# Editing a minibinder against a Corynebacterium acetyltransferase

The target is a putative acetyltransferase from Corynebacterium, or possibly one domain of it.

Target sequence: MHIEELRASQIPEVVQLWHDAGLTRPWNDPAADARQALATETSTVLVAVENDAIIASVMVGFDGHKGWVYYVAVAPGQQGRGLGRIIMDAAIKWLEKFEAVELMLLVREGNEQVQGFYESLGFGRDEVFVMSRRLQS

The starting design is a minibinder of 82 residues: MREMTEGERAYFASVFREYFRARRNLREARRKGSSPDLIAAYERAFAFAERQFDEALAVAKERGLAEQFYRFAREVEREMEQ

Modelled complex:
Amino acid sequence: MHIEELRASQIPEVVQLWHDAGLTRPWNDPAADARQALATETSTVLVAVENDAIIASVMVGFDGHKGWVYYVAVAPGQQGRGLGRIIMDAAIKWLEKFEAVELMLLVREGNEQVQGFYESLGFGRDEVFVMSRRLQS
Amino acid sequence: MREMTEGERAYFASVFREYFRARRNLREARRKGSSPDLIAAYERAFAFAERQFDEALAVAKERGLAEQFYRFAREVEREMEQ
């Protein structure tokens, strides 16, 4: 198993992983998200690869203030191998060149299993809520 | 000939939508006589979309999907016409 930056030729497979992990919605465009993350100097997608298959992913970026992750996924059937910790450690290492001091992520309200996972990695829950607004085009 | 996987269809569709949108935006800006700065920005966006289209085509060819790729591109193009 090894960790690498996603290549464009691997986008079909990482999008399939995100779909299988329940991270996609019909109105979203995860392939475009991957392409844009790779094209932006302050972001990328990291993947864990074993036997030519993508088994885990993380999209990681730095917005000039904090590090962020999205699309954190472990392939169904690969759980219980510590891959979530491995891929998150890779994202943290990737952020070192930006000297980021904090890493942020979002967890859907009520998802106790996912919250517990991130707490086991040292994340804490902030006492805030997220405000969002769709921007046209 | 095999069918495209769901992930392959998603990737190609994403590339096609950006390509046709960028092409349309540039053509419209030129037709309207938009400012040189705006036209240049659309030209860069279209050039980027062209490179991503070429990259996706290379992936399709390597996977033996070139015919399906072009057929799907035409389908997406038709769907985007108003």
């Amino acid at each position: 198993m090894h960790i690498e930056e996603l290549r464009a030729s691997q986008i079909p497979e990482v999008v399939q992983l995100w779909h299988d992990a329940g991270l996609t919605r019909p109105w979203n465009d995860p392939a475009a998200d991957a392409r844009q993350a790779l094209a932006t100097e302050t972001s990328t997608v990291l993947v864990a690869v074993e036997n030519d298959a993508i088994i885990a992913s993380v999209m990681v970026g730095f917005d000039g203030h904090k590090g962020w992750v999205y699309y954190v996924a472990v392939a169904p059937g690969q759980q219980g191998r510590g891959l979530g910790r491995i891929i998150m450690d890779a994202a943290i290492k990737w952020l070192e060149k930006f000297e980021a001091v904090e890493l942020m992520l979002l967890v859907r309200e009520g998802n106790e299993q996912v919250q517990g996972f991130y707490e086991s990695l040292g994340f804490g829950r902030d006492e805030v809520f997220v405000m969002s607004r769709r921007l046209q085009s | 000939m095999r069918e495209m996987t769901e992930g392959e269809r998603a990737y190609f569709a994403s590339v096609f939508r950006e390509y046709f949108r960028a092409r349309r935006n540039l053509r419209e800006a030129r037709r309207k006589g938009s400012s040189p700065d705006l036209i240049a920005a659309y030209e860069r966006a279209f050039a980027f979309a062209e490179r991503q289209f070429d990259e996706a085509l290379a992936v399709a060819k390597e996977r033996g999907l070139a015919e399906q790729f072009y057929r799907f591109a035409r389908e997406v193009e038709r769907e985007m016409e108003q």

The site is mostly helical, spanning the target's Ala8 to Gln16 and Ala31 to Ala39, with Asp29 on a loop. It mixes small nonpolar side chains with the charges of Glu13, Asp29 and Arg35, and the binder meets it with its first two helices.

All structures and binding effects here are computed predictions, not measurements. Each round edits the parent, meaning the best design so far, and is compared with it. Edits always name binder residues.

## Round 1

In what direction, if any, would Arg63Asn move predicted binding? Sharply downward.

On the binder's second helix, Arg63 forms a salt bridge with target Glu13, lies against target Pro12 and hydrogen bonds to the backbone of target Ser9. Asparagine is neutral and much shorter, so it probably cannot do all three jobs. The variant cannot be placed reliably on the target, and the parent stays.

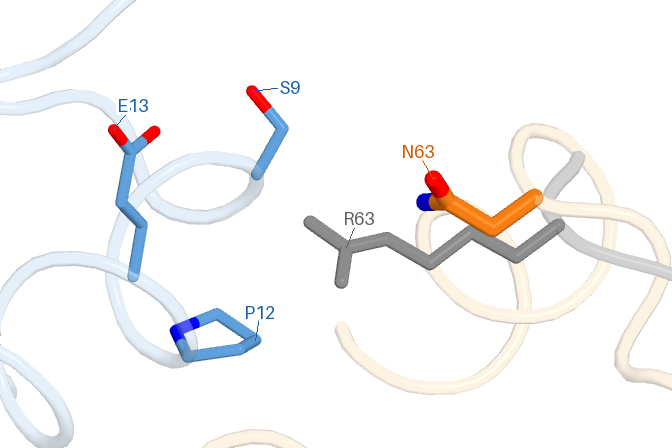
Arg63Asn near target Ser9, Pro12 and Glu13, with the old side chain gray, the new one orange and target residues blue. These views use one predicted model apiece and draw its polar contacts as dashes; the discussion ignores those that don't recur across predictions.

## Round 2

True or false: Glu6Leu/Glu18Arg is predicted to bind less tightly than the parent. True, far less tightly.

Both positions are on the first helix, where Glu6 rests against target His19 and Glu18 grazes target Arg35. A second arginine beside Arg35 could be repelled, but no dependable pose emerges and the two edits cannot be judged separately. Neither is kept.

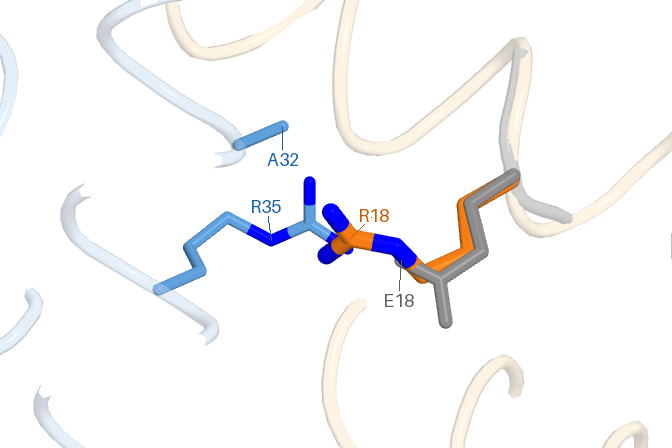
Glu18Arg near target Ala32 and Arg35, overlaid on the parent's pose.

## Round 3

Would Glu18Lys/Gln52Asn be a stronger or a weaker candidate? Much weaker, the prediction suggests.

The binder's Gln52, on the second helix, hydrogen bonds to target Arg35. This pair shortens that side chain and again brings a positive charge toward the arginine. Either change might matter, and the binding mode is too uncertain to tell. The parent stands.

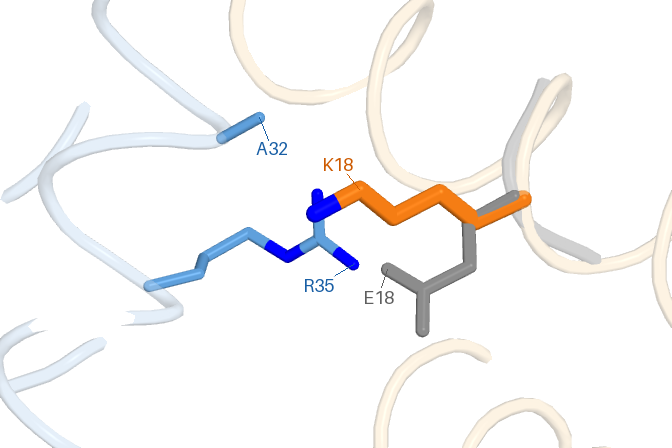
Glu18Lys near target Ala32 and Arg35, overlaid on the parent's pose.

## Round 4

Consider Arg17Asp/Arg63Tyr. Does it raise, lower or preserve predicted binding? It lowers it greatly.

The binder's Arg17, on the first helix, pairs with target Asp29, just as its Arg63 pairs with target Glu13. The edits remove both positive charges and put an acid near an acid. That plausibly explains why no clear pose forms, and both are dropped.

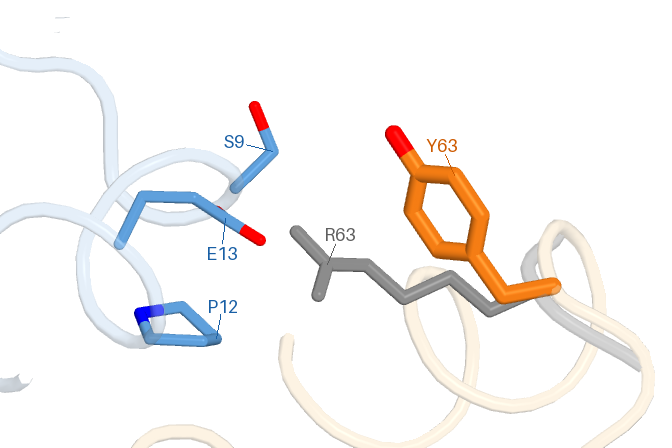
Arg63Tyr near target Ser9, Pro12 and Glu13, overlaid on the parent's pose.

## Round 5

Could Glu8Val/Val59Leu boost affinity for the target? No, the prediction is a steep fall.

The binder's Glu8 lies against target Pro12, close to the like charge of target Glu13, so a neutral replacement looks reasonable. Leucine, meanwhile, adds bulk where the binder's Val59 meets target Ser9. With no trustworthy pose, the contacts do not explain the loss. The parent remains.

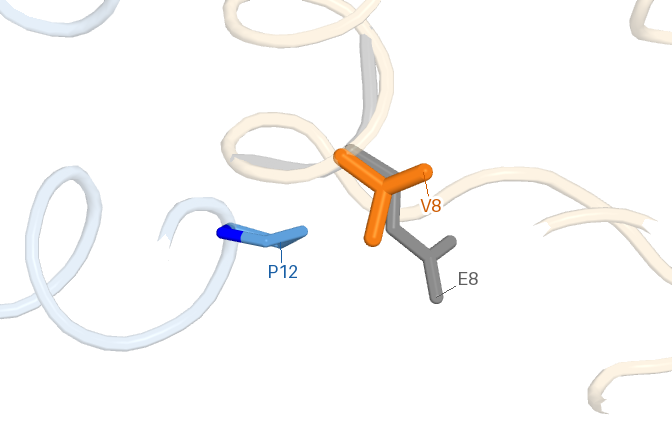
Glu8Val near target Pro12, overlaid on the parent's pose.

## Round 6

Which way, if at all, would Ser14Asp shift predicted binding? A long way down.

The binder's Ser14 hydrogen bonds to the target's Asp29, Arg35 and Ala32 backbone, and touches its Ala31. A hydroxyl can both donate and accept hydrogen bonds. Aspartate normally only accepts them, and would bring a negative charge beside target Asp29. This probably explains the uncertain pose, and serine stays.

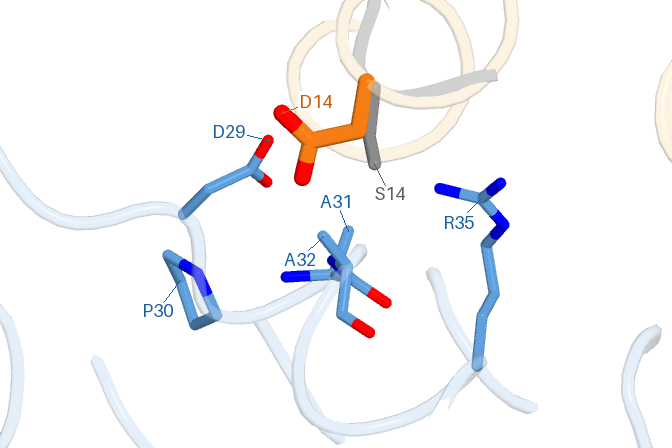
Ser14Asp near target Asp29, Ala32 and Arg35, overlaid on the parent's pose.

## Round 7

True or false: Ser14Val/Val59Tyr should bind less tightly than the parent. True, and the predicted gap is large.

Valine has no hydroxyl to offer target Asp29 and Arg35, while tyrosine puts a large ring where a compact side chain met target Ser9. Either could unsettle the complex, which is not modelled with any certainty. Both edits are discarded.

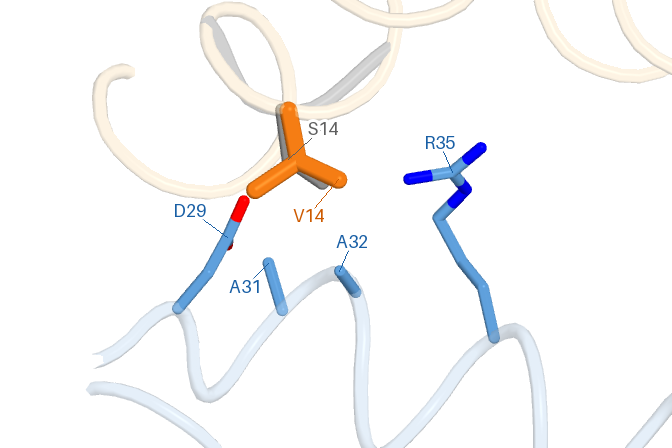
Ser14Val near target Asp29, Ala31, Ala32 and Arg35, overlaid on the parent's pose.

## Round 8

Is Glu6Asp/Ala58Glu a stronger or a weaker candidate? Stronger, according to the prediction.

The shorter Asp6 gives up the contact with target His19 and only brushes target Gln16. Binder position 58, on the second helix, makes no lasting contact as either alanine or glutamate. These contacts do not account for the gain, and neither edit can be credited alone. The pair becomes the new parent.

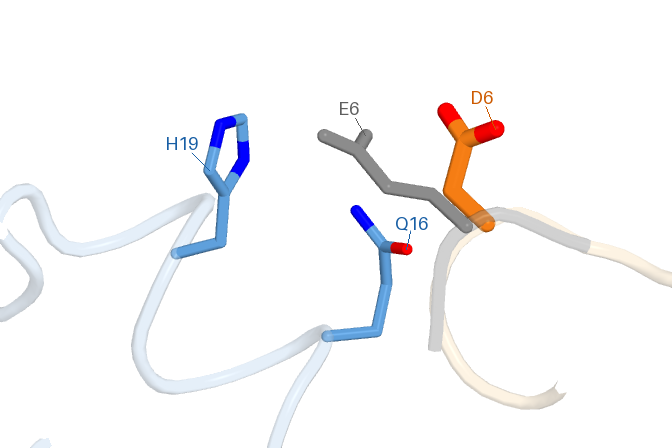
Glu6Asp near target Gln16 and His19.

## Round 9

Take Ala10Val. Does it raise, lower or preserve expected binding? It raises it.

On the first helix, Ala10 hardly reaches the target's Val15 and Ala31. The new valine nestles against target Val15, and the binder's neighboring Tyr11 gains contact with target Ala31. Two extra methyl groups seem to fill spare room over a nonpolar patch. The edit is carried forward.

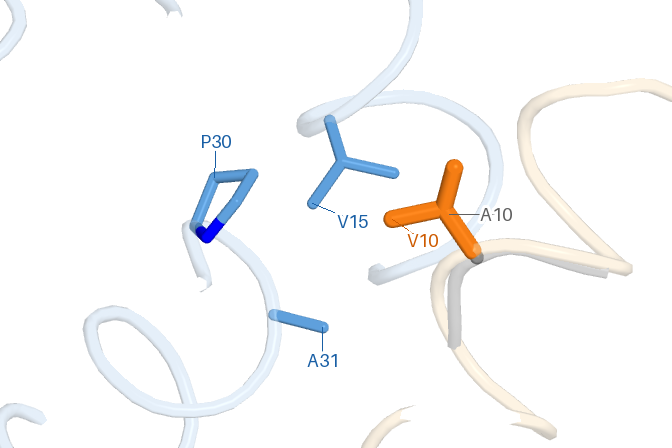
Ala10Val near target Val15, Pro30 and Ala31.

## Round 10

Could Asp6Arg/Val10Leu/Glu18Asp/Arg63Tyr strengthen binding? No, it is predicted to weaken it greatly.

On the binder, Arg6 gains a hydrogen bond to target His19, Leu10 still meets target Val15, and Asp18 keeps the salt bridge to target Arg35 that Glu18 makes in this parent. Tyr63 retains the bond to target Ser9's backbone but loses target Pro12 and Glu13. The binder's Ser14 also loses its bond to target Asp29.

Those losses may outweigh the gains, in keeping with round 1, though no edit is isolated. The parent is unchanged.

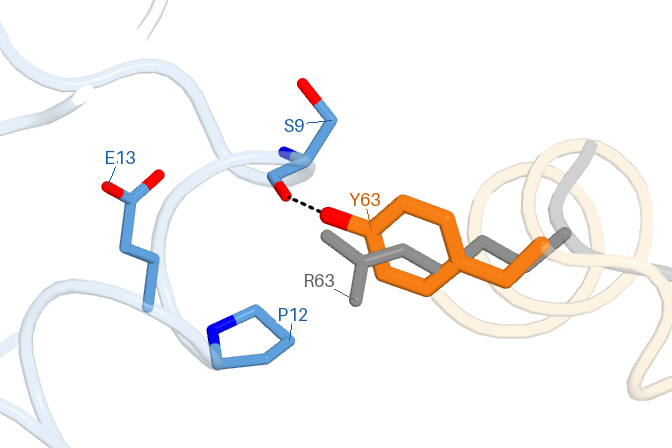
Arg63Tyr near target Ser9, Pro12 and Glu13.

## Round 11

In what direction, if any, would Ser34Ala move modelled binding? In neither; it stays about level.

This position lies in a binder loop and has no steady contact with the target before or after, so the hydroxyl presumably adds little to the interface. The edit is not adopted.

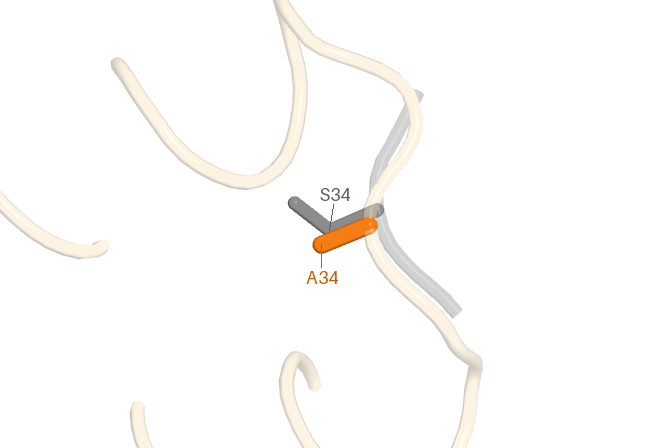
Ser34Ala, with no target residue close enough to draw.

## Round 12

True or false: Asp6Asn/Glu18Ser/Tyr42Lys/Gln52Asn is predicted to bind less tightly than the parent. False; the prediction is tighter binding.

The binder's Asn6 turns a glancing contact with target Gln16 into a hydrogen bond, which suits two amides. Ser18 replaces the salt bridge to target Arg35 with a hydrogen bond, while Asn52 loses its hydrogen bond to that arginine but still lies against it. Binder position 42 stays clear of the target, and the binder's Tyr11 loses contact with target Ala31.

Short, neutral polar groups appear to suit these spots, though the credit belongs to the set. Since Gln52Asn is tolerated here, Lys18 becomes the likelier cause of the drop in round 3. All four edits enter the parent.

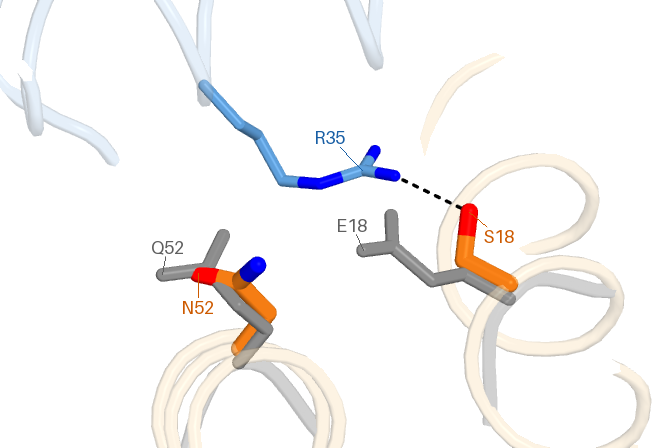
Gln52Asn and Glu18Ser near target Arg35.

## Round 13

Would Asn6Ser/Gly7Ala/Tyr11Ile/Val59Ile make a stronger or a weaker candidate? A far weaker one, by prediction.

In the parent, Asn6 and the backbone of Gly7 hydrogen bond to target Gln16, and Tyr11 covers the target's Ile11 and Pro12. The edits shorten the first residue, add a methyl to the second and remove the ring of the third, while enlarging the side chain facing target Ser9. No reliable pose remains to sort out the causes, and none is kept.

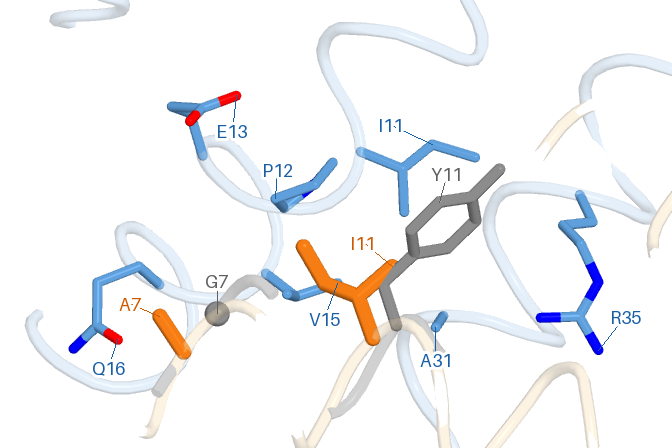
Tyr11Ile and Gly7Ala near target Ile11, Pro12 and Gln16, overlaid on the parent's pose.

## Round 14

Consider Val59Ala. Is predicted binding raised, lowered or preserved? Lowered, by a wide margin.

The binder's Val59 sits against target Ser9, and trimming it to alanine is enough to leave the pose unresolved. The larger leucine, isoleucine and tyrosine also appear only in poorly faring variants, though always with other edits. A close fit of size may therefore matter here. Valine stays.

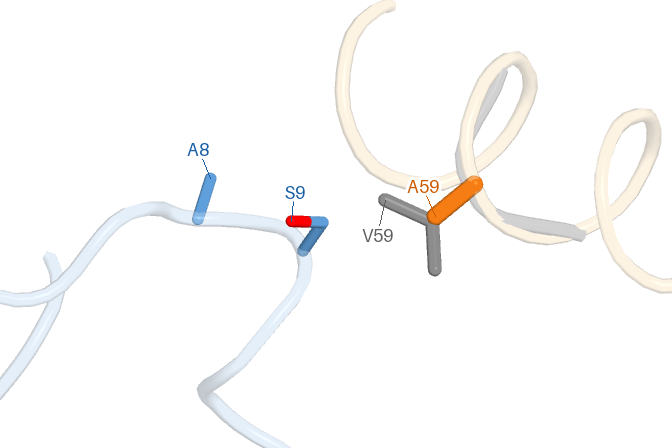
Val59Ala near target Ala8 and Ser9, overlaid on the parent's pose.

## Round 15

Could Asn6Lys/Ser14Asp/Ser18Gly/Arg63Gln boost affinity? No, a large reduction is predicted.

All four original side chains make hydrogen bonds, between them reaching the target's Gln16, Asp29, Arg35, Ala32 and Ser9. Ser14Asp was already costly alone, glycine has no hydroxyl, and glutamine cannot form a salt bridge with target Glu13. The model finds no convincing placement, and the parent holds.

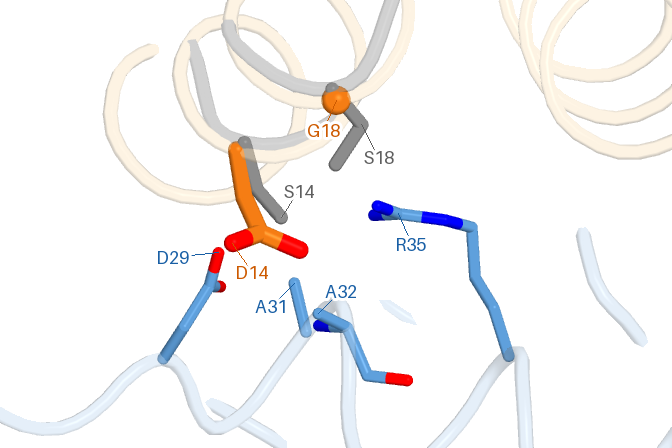
Ser14Asp and Ser18Gly near target Asp29, Ala32 and Arg35, overlaid on the parent's pose.

## Round 16

Which way, if any, would Val10Ser/Tyr11Phe/Phe48Tyr/Glu55Ile move expected binding? Steeply downward.

The binder's rings keep their partners, Phe11 on the target's Ile11 and Pro12 and Tyr48 on its Ala39. However, Ser10 only skims target Val15, and Ile55 mostly loses the contact that Glu55 had with target Ala8. The hydrogen bonds from the binder's Asn6 and Ser18 also disappear.

Looser packing at position 10 would fit round 9, but the edits cannot be separated. All are dropped.

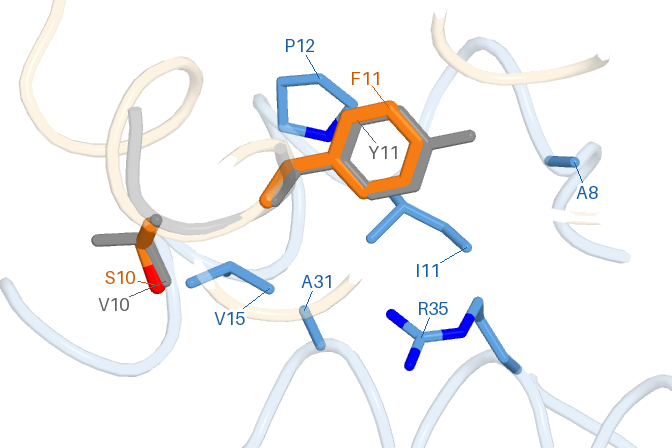
Tyr11Phe and Val10Ser near target Ile11, Pro12, Val15 and Ala31.

## Round 17

True or false: Ser18His/Phe48His/Glu55Ser/Glu62Ser is expected to bind less tightly than the parent. True, much less tightly.

Histidine brings bulk where a serine bonded to target Arg35, and polarity where a phenyl ring met target Ala39. The new serines shorten side chains that rested on target Ala8 and grazed target Ser9. Any of these might contribute, as the pose is too doubtful to read. The parent is retained.

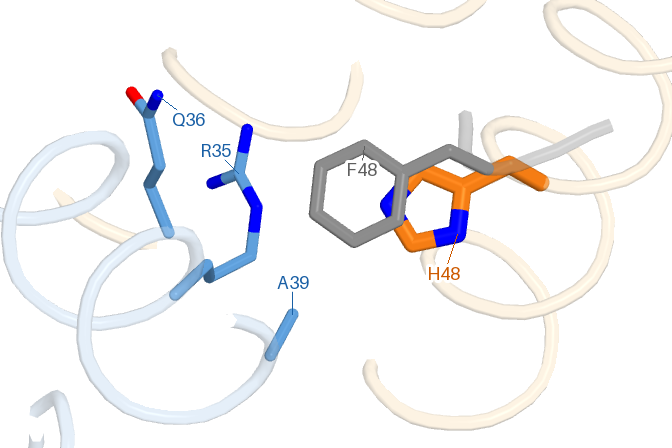
Phe48His near target Arg35, Gln36 and Ala39.

## Round 18

Would Val15Leu be a stronger or a weaker candidate? Much weaker, in the prediction.

Like the valine it replaces, the binder's Leu15 lies against target Arg35, but the polar contacts around it change. The binder's Ser18 loses its bond to that arginine, and its Ser14 loses the bond to target Ala32's backbone. Its Asn6 now bonds to target Gln16 through backbone instead.

New contacts with target His19 and Pro30 evidently do not compensate. The longer side chain probably nudges the first helix out of position, so valine stays.

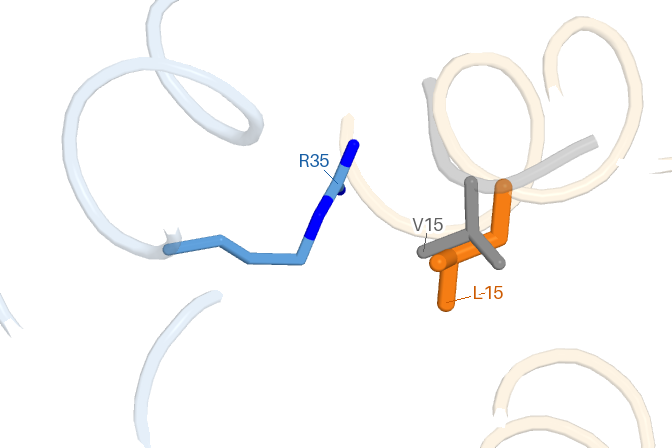
Val15Leu near target Arg35.

## The resulting design

The best design overall comes from round 12. It differs from the start by Glu6Asn/Ala10Val/Glu18Ser/Tyr42Lys/Gln52Asn/Ala58Glu and is predicted to bind far better, with a confidently modelled interface.

Final sequence: MREMTNGERVYFASVFRSYFRARRNLREARRKGSSPDLIAAKERAFAFAERNFDEALEVAKERGLAEQFYRFAREVEREMEQ

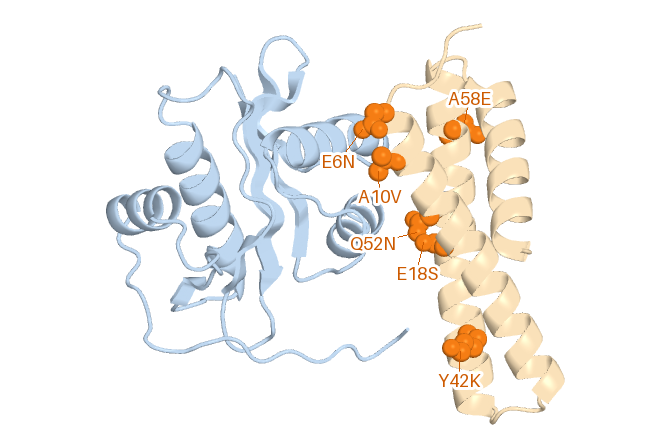
The whole final complex, with the target pale blue, the binder pale orange and side chains that differ from the start as orange spheres.

## What this target wants from a binder

Single edits give the firmest evidence. The predictions favor a long, positive arginine at binder position 63, spanning the target's Ser9, Pro12 and Glu13, and a small hydroxyl at 14, linking its Asp29, Arg35 and Ala32 backbone. They also favor compact valines at binder positions 10, 15 and 59, against the target's Val15, Arg35 and Ser9 respectively.

Support for the rest comes from grouped edits and modelled contacts. The favored design offers Asn6 and Gly7 to target Gln16, and the short, neutral Ser18 and Asn52 to target Arg35. Its Tyr11 and Phe48 lay rings over nonpolar target residues, while its Glu8 and Glu55 rest on target Pro12 and Ala8.

The predictions argue against an acid at binder position 14, a short neutral residue at 63, extra length at 15 and trimming at 59. Less certainly, they discourage a positive charge at 18 and extra bulk at 59. Even one added carbon can be costly in these models, so judge each edit by what happens to the neighboring hydrogen bonds as well as to its own contacts.